# A nanobody against a DUF4437 domain-containing protein

An aspartate stood out at this site, a charged loop residue set among prolines, phenylalanines and other nonpolar side chains. It belonged to the target, a DUF4437 domain-containing protein from Gammaproteobacteria, whose sequence here may cover only one domain. The binder was a 115-residue nanobody (VHH). All structures and outcomes below were predicted by a model, and none was measured in an experiment.

Target sequence: MKKFILLIASIIFSQALHAADDIKSVVLKEEKKQFVTVMDPIQFADVYGDASTKSYGRFGKFPANFETPMHVHSHGYRAIVVKGLMTNPFGDEKNAPVMKPGSFWSVKAGDNHKTACVSDVSCEFFVYSEHSFDFKVVDEK

Starting nanobody: QLQLVESGGGLVQAGGSMRLSCAASRNTGNFWMGWHRQAPGKQRELVAKIFNNYAKYADSVKGRFTISRDNTKNTVYLQMNSLKVEDTAVYYCAATIFYSPETYWGQGTQVTVSS

Residues were numbered sequentially along each chain, not by an antibody scheme. In the starting complex that aspartate, target Asp40, formed salt bridges with binder Lys49 and Lys56, while binder Trp32 hydrogen-bonded to its backbone. Binder Phe51 and Phe98 shared the target's Phe66 and Pro69, and the binder's CDR1 and CDR3 loops reached the target segment around Val137. Each mutant was built on the working design, meaning the best so far, and compared with it. A substitution was carried forward only if it ranked higher.

## The nonpolar surface around target Pro69

F51Y, in CDR2, ranked lower than the starting design. The tyrosine lay against target Phe66 and Pro69 as the phenylalanine had, but nearby binder Tyr54 lost its contact with Phe66. The added hydroxyl may have been awkward to accommodate in this nonpolar cluster.

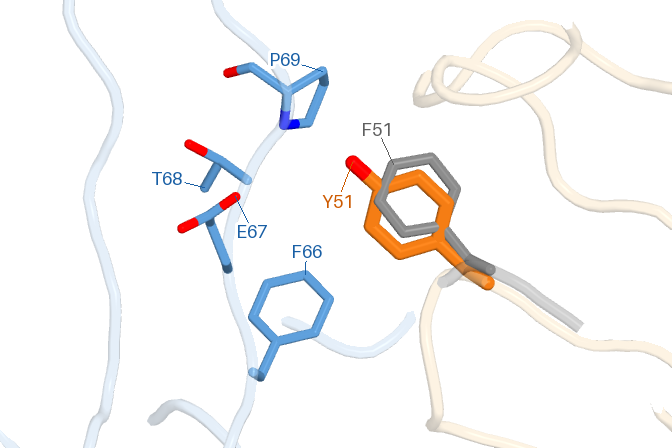
F51Y beside target Phe66, Glu67, Thr68 and Pro69, with the old side chain in gray, the new one in orange and target residues in blue. Only one of the repeated predictions is pictured each time, with dashes for its possible hydrogen bonds; the discussion ignores those that don't recur across predictions.

N30L, in CDR1, left the ranking essentially unchanged. Asn30 had rested on target Pro69 and Val137 and hydrogen-bonded to the backbone of Val138. Leucine, similar in size but unable to form that bond, touched Val137 and Asp139 instead. The exchange appeared to be an even one, and Asn30 stayed.

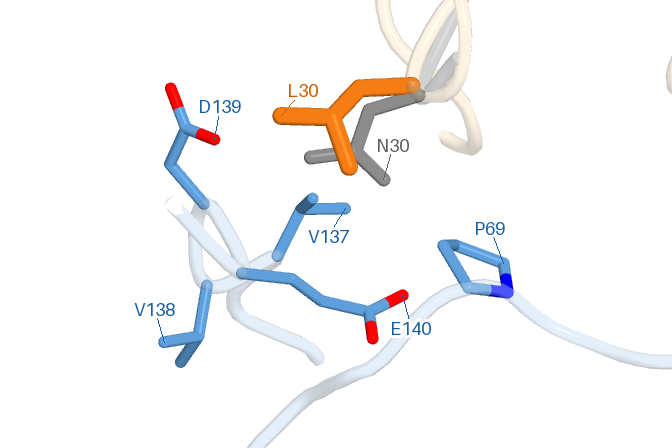
N30L with target Pro69 and the stretch from Val137 to Glu140.

F98L, in CDR3, was predicted to destabilize the complex severely. Phe98 had spanned target Phe66, Pro69 and Phe135, linking separate stretches of the chain. With leucine, the binder could not be placed reliably, which suggested that a smaller aliphatic group could not replace the broad face of the ring.

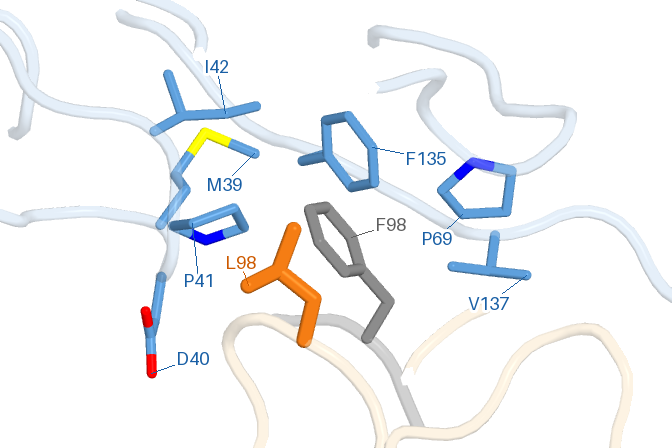
F98L laid onto the earlier design's pose, near target Ile42, Pro69, Phe135 and Val137.

N30W came out far behind in the prediction. The asparagine's contacts with target Pro69, Val137 and Val138 gave way to an uncertain binding arrangement. Since leucine had been tolerated without the hydrogen bond, the bulk of tryptophan was the likelier cause.

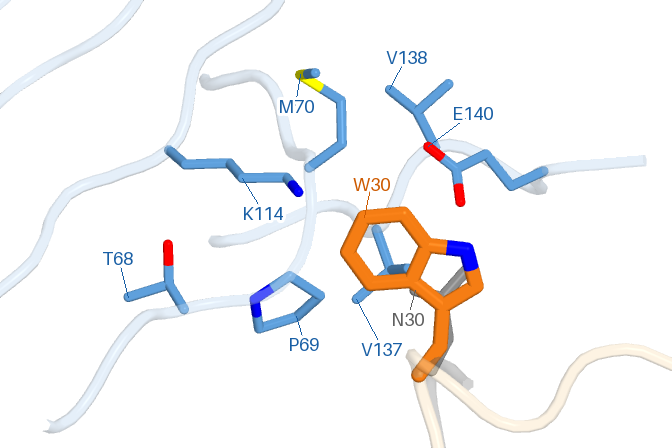
N30W among target Thr68, Pro69, Met70, Lys114 and Val137.

## The loops bearing target Asp40 and Glu67

W32L, in CDR1, was computed to be strongly unfavorable. Trp32 had covered target Asp40 and Pro41 and hydrogen-bonded to the Asp40 backbone, whereas the mutant yielded no dependable structure of the complex. Leucine lacks both a flat ring and a side-chain hydrogen-bond donor, and either loss could have mattered.

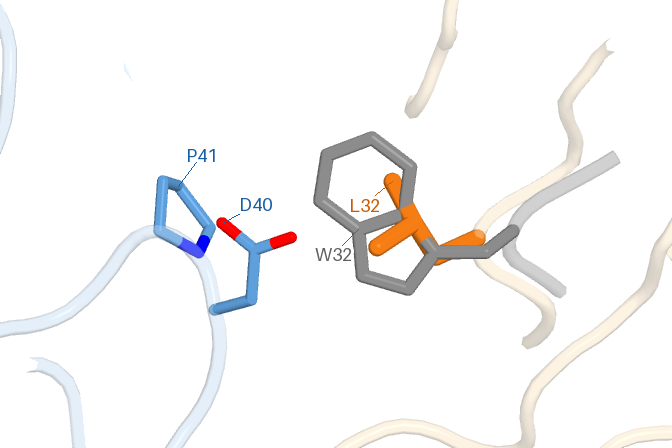
W32L next to target Asp40 and Pro41.

Methionine at the same position, W32M, ranked lower than the working design. It only grazed target Asp40 and Pro41 and made no backbone hydrogen bond. Binder Lys56 also lost its salt bridge to Asp40, binder Ile97 left target Val137, and binder Phe51 picked up target Thr68. These scattered changes suggested that the tryptophan helped to seat the whole nanobody.

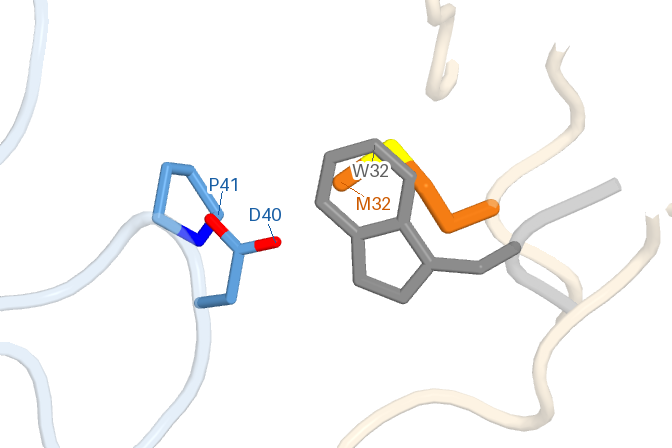
W32M with target Asp40 and Pro41.

N52D, in CDR2, was expected to reduce affinity sharply. Asn52 had hydrogen-bonded to the backbone of target Glu67, and the mutant had no well-defined placement. Aspartate has nearly the same shape, so the probable causes were chemical: it removed the amide donor and brought a negative charge near a glutamate.

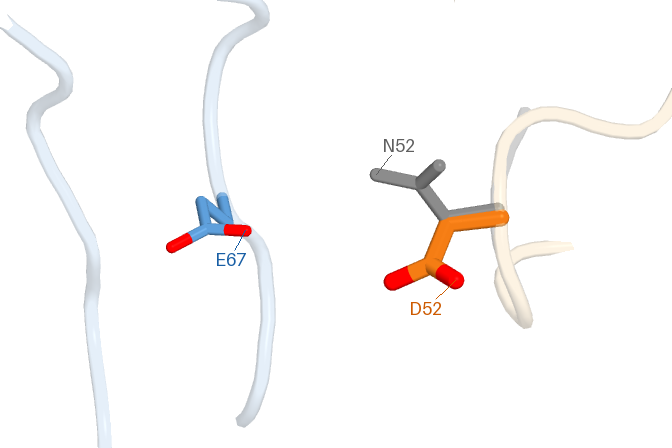
N52D superimposed on the earlier design's pose, beside target Glu67.

## The target's C-terminal stretch and the Met39–Pro41 segment

I97Y, in CDR3, ranked higher and entered the working design. Tyrosine preserved the isoleucine's contact with target Val137 and added a hydrogen bond to target Asp139, while binder Phe98 gained contact with Val137 too. A ring tipped with a hydroxyl seemed well suited to this boundary between nonpolar and acidic surface.

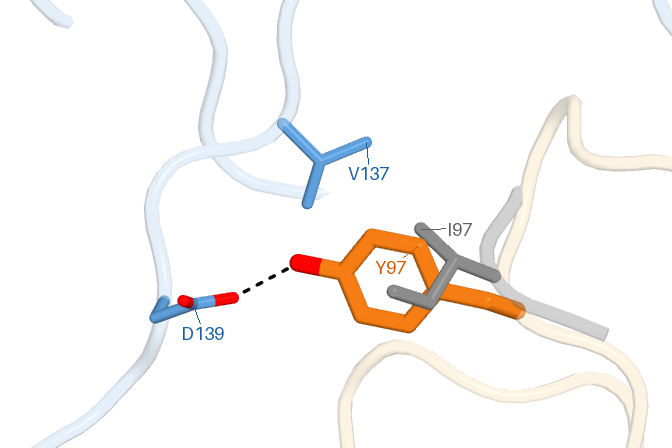
I97Y alongside target Val137 and Asp139.

W32I, made with Tyr97 in place, fell far behind in the prediction. Where tryptophan had lain over target Asp40 and Pro41 and bonded to the backbone, isoleucine hardly reached Asp40, and the salt bridge from binder Lys56 disappeared. Together with leucine and methionine, this implied that hydrophobicity alone was not enough here.

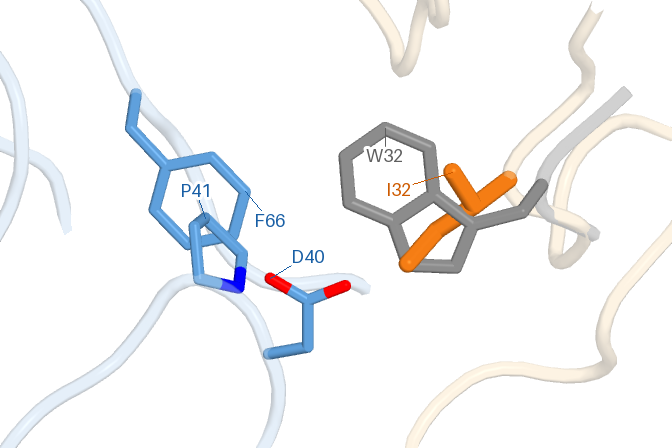
W32I near target Asp40, Pro41 and Phe66.

G29R, in CDR1, was predicted to stabilize the complex and was carried forward with I97Y. Glycine had made only glancing contact with target Glu140, whereas arginine lay against it, plausibly helped by its reach and opposite charge. Binder Asn30 lost its hydrogen bond to the backbone of target Val138 but gained packing against target Pro69, a contact also seen in the starting complex.

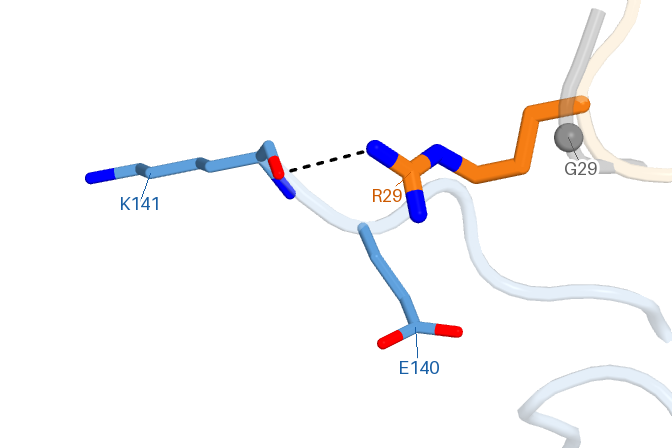
G29R beside target Glu140 and Lys141.

Y99G, in CDR3, came out about level with the working design and was not kept. Tyr99 had leaned on target Met39 and Phe135, while glycine merely brushed Met39. Binder Phe98 gained target Ile42, and binder Asn30 lost target Pro69. Either the ring contributed little overall or the rearrangement made up for its removal.

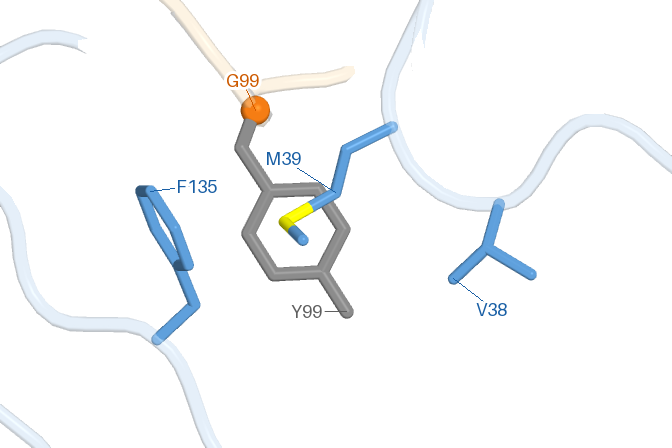
Y99G with target Val38, Met39 and Phe135.

## The binder's rim and the target's Phe66 patch

T28V, in CDR1, was computed to be roughly neutral, so Thr28 remained. Neither threonine nor the similarly shaped valine made lasting contact with the target. Binder Asn30 again slipped off target Pro69, at no evident cost.

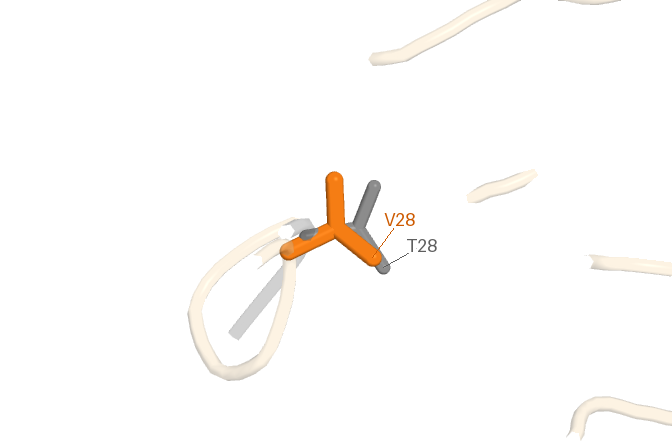
T28V, with no target residue close enough to be drawn.

F51Y, now tried alongside Arg29 and Tyr97, again ranked lower. Both rings sat against target Phe66 and Pro69, and this time no neighboring contact was lost. The contacts did not explain the result, although its recurrence suggested that the hydroxyl itself was unwelcome.

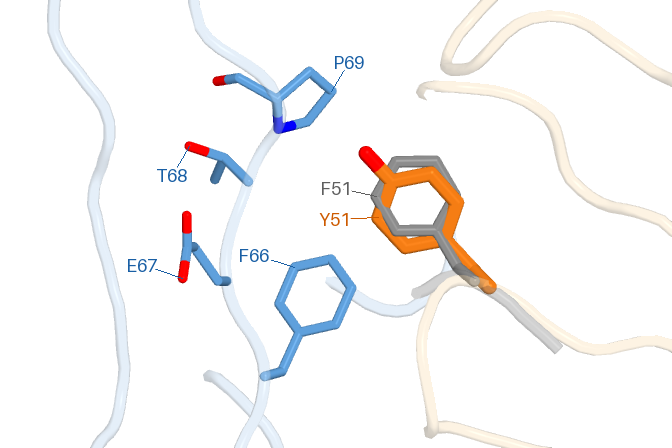
F51Y against the target segment from Phe66 to Pro69.

F51V was expected to reduce affinity greatly. The phenylalanine's contact with target Phe66 and Pro69 was replaced by a complex too uncertain to interpret. A short, branched side chain probably could not cover the surface that the ring had occupied.

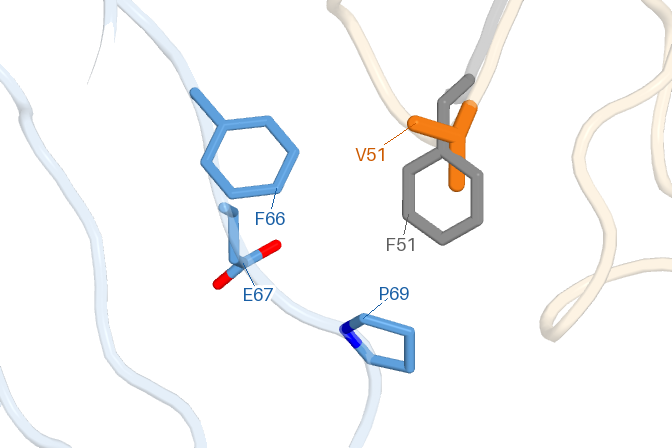
F51V near target Phe66, Glu67 and Pro69.

N53T, in CDR2, ranked about the same as the working design and was left out. Neither side chain engaged the target consistently, which plausibly explained why one small polar residue could stand in for another.

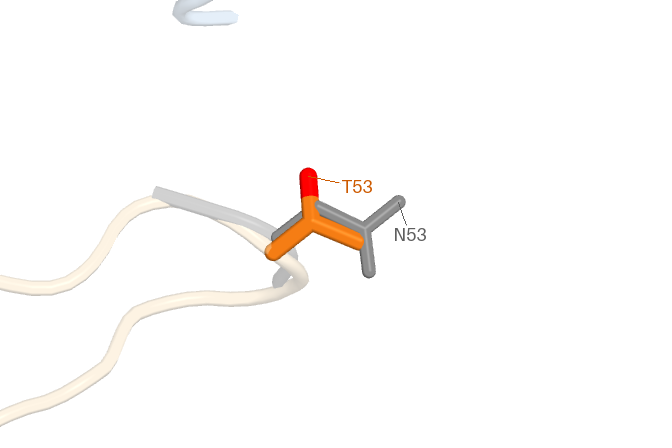
N53T, shown without target residues because none lay near enough.

## The flanks at target Glu140 and Asp40

R29Y was computed to be highly unfavorable. Arginine had rested against target Glu140, whereas tyrosine touched the terminal Lys141 instead. Losing the positive charge and shifting away from the glutamate may both have contributed, and a large side chain alone evidently did not reproduce the benefit of arginine.

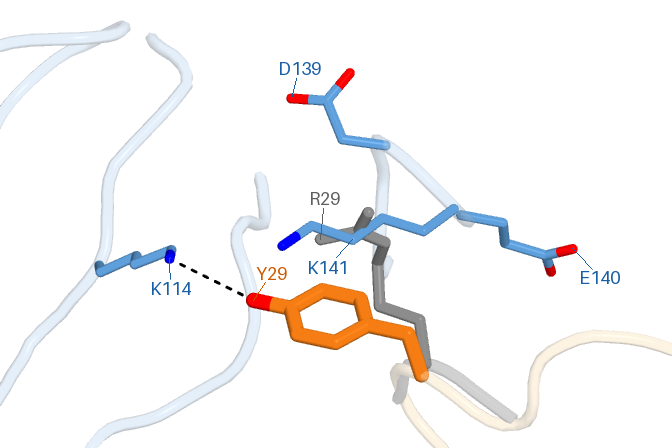
R29Y among target Lys114, Asp139, Glu140 and Lys141.

K56E, in CDR2, came out ahead in the prediction and joined the working design. It replaced a salt bridge to target Asp40 with a negative charge close to that same aspartate, which would ordinarily be repulsive. The contacts did not account for the gain. Binder Lys49 remained paired with Asp40, which may have made Lys56 dispensable but did not explain why glutamate was preferred.

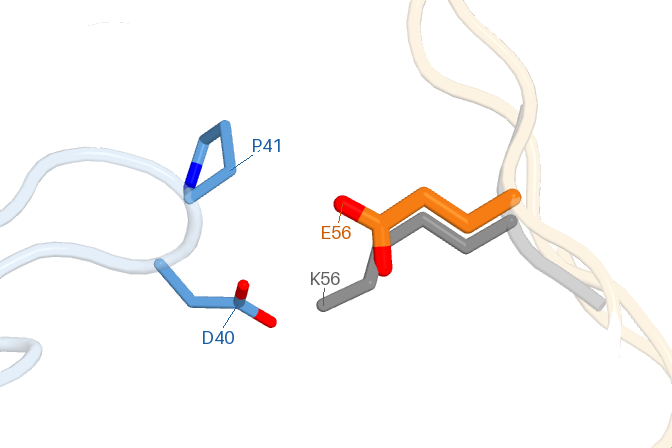
K56E next to target Asp40 and Pro41.

Y99W was predicted to destabilize the complex, and Tyr99 was retained. Tryptophan met the same target residues as tyrosine, Met39 and Phe135, so the contacts offered no clear reason. Given that glycine had been tolerated, extra bulk was a more plausible cause than the loss of anything specific to tyrosine.

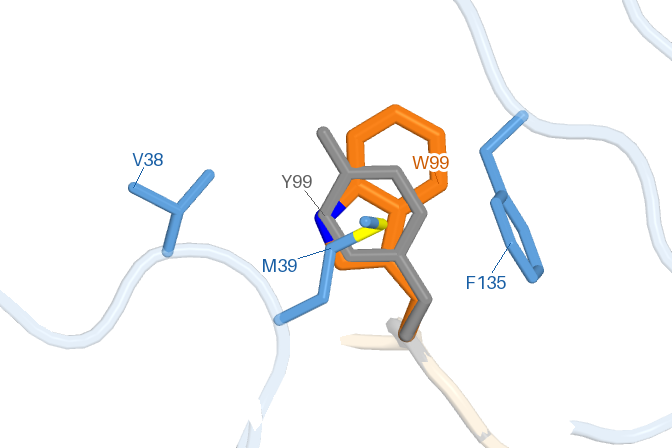
Y99W beside target Val38, Met39 and Phe135.

## The whole interface

The best design overall was G29R/K56E/I97Y. It ranked far higher than the starting nanobody, and its interface was predicted with confidence.

Final nanobody: QLQLVESGGGLVQAGGSMRLSCAASRNTRNFWMGWHRQAPGKQRELVAKIFNNYAEYADSVKGRFTISRDNTKNTVYLQMNSLKVEDTAVYYCAATYFYSPETYWGQGTQVTVSS

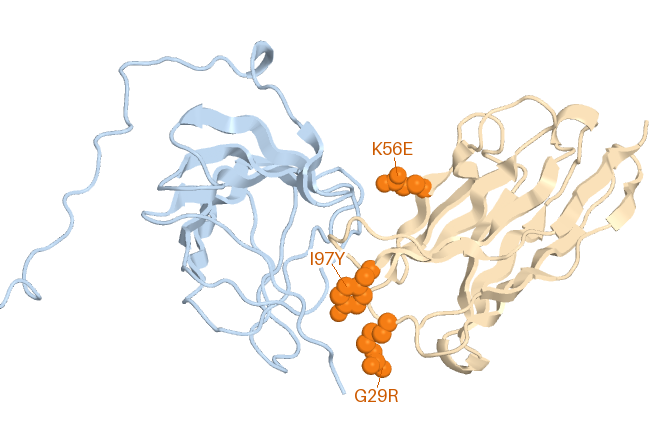
The whole final complex, with the target in pale blue, the binder in pale orange and the G29R/K56E/I97Y side chains as orange spheres.

The predictions favored an aromatic core on the binder: tryptophan at 32 to cover target Asp40 and Pro41 and bond to the backbone, and phenylalanines at 51 and 98 over target Phe66 and Pro69. Beside this core they preferred a neutral amide to an acid at 52, facing the backbone of target Glu67. Binder Lys49, paired with target Asp40, and binder Tyr54, against target Pro41, Pro63 and Phe66, were also part of the interface but were never varied.

At the target's acidic C-terminal stretch, the predictions rewarded longer side chains with polar ends: binder Tyr97 for target Val137 and Asp139, and binder Arg29 for target Glu140. They also preferred glutamate to lysine at binder position 56, for no evident structural reason. Binder positions 28 and 53 tolerated the conservative changes tried, 30 accepted leucine, and 99 accepted glycine.

The choices that the predictions disfavored in the binder were aliphatic replacements for the rings at 32, 51 and 98, tyrosine at 29 or 51, aspartate at 52, and tryptophan at 30 or 99.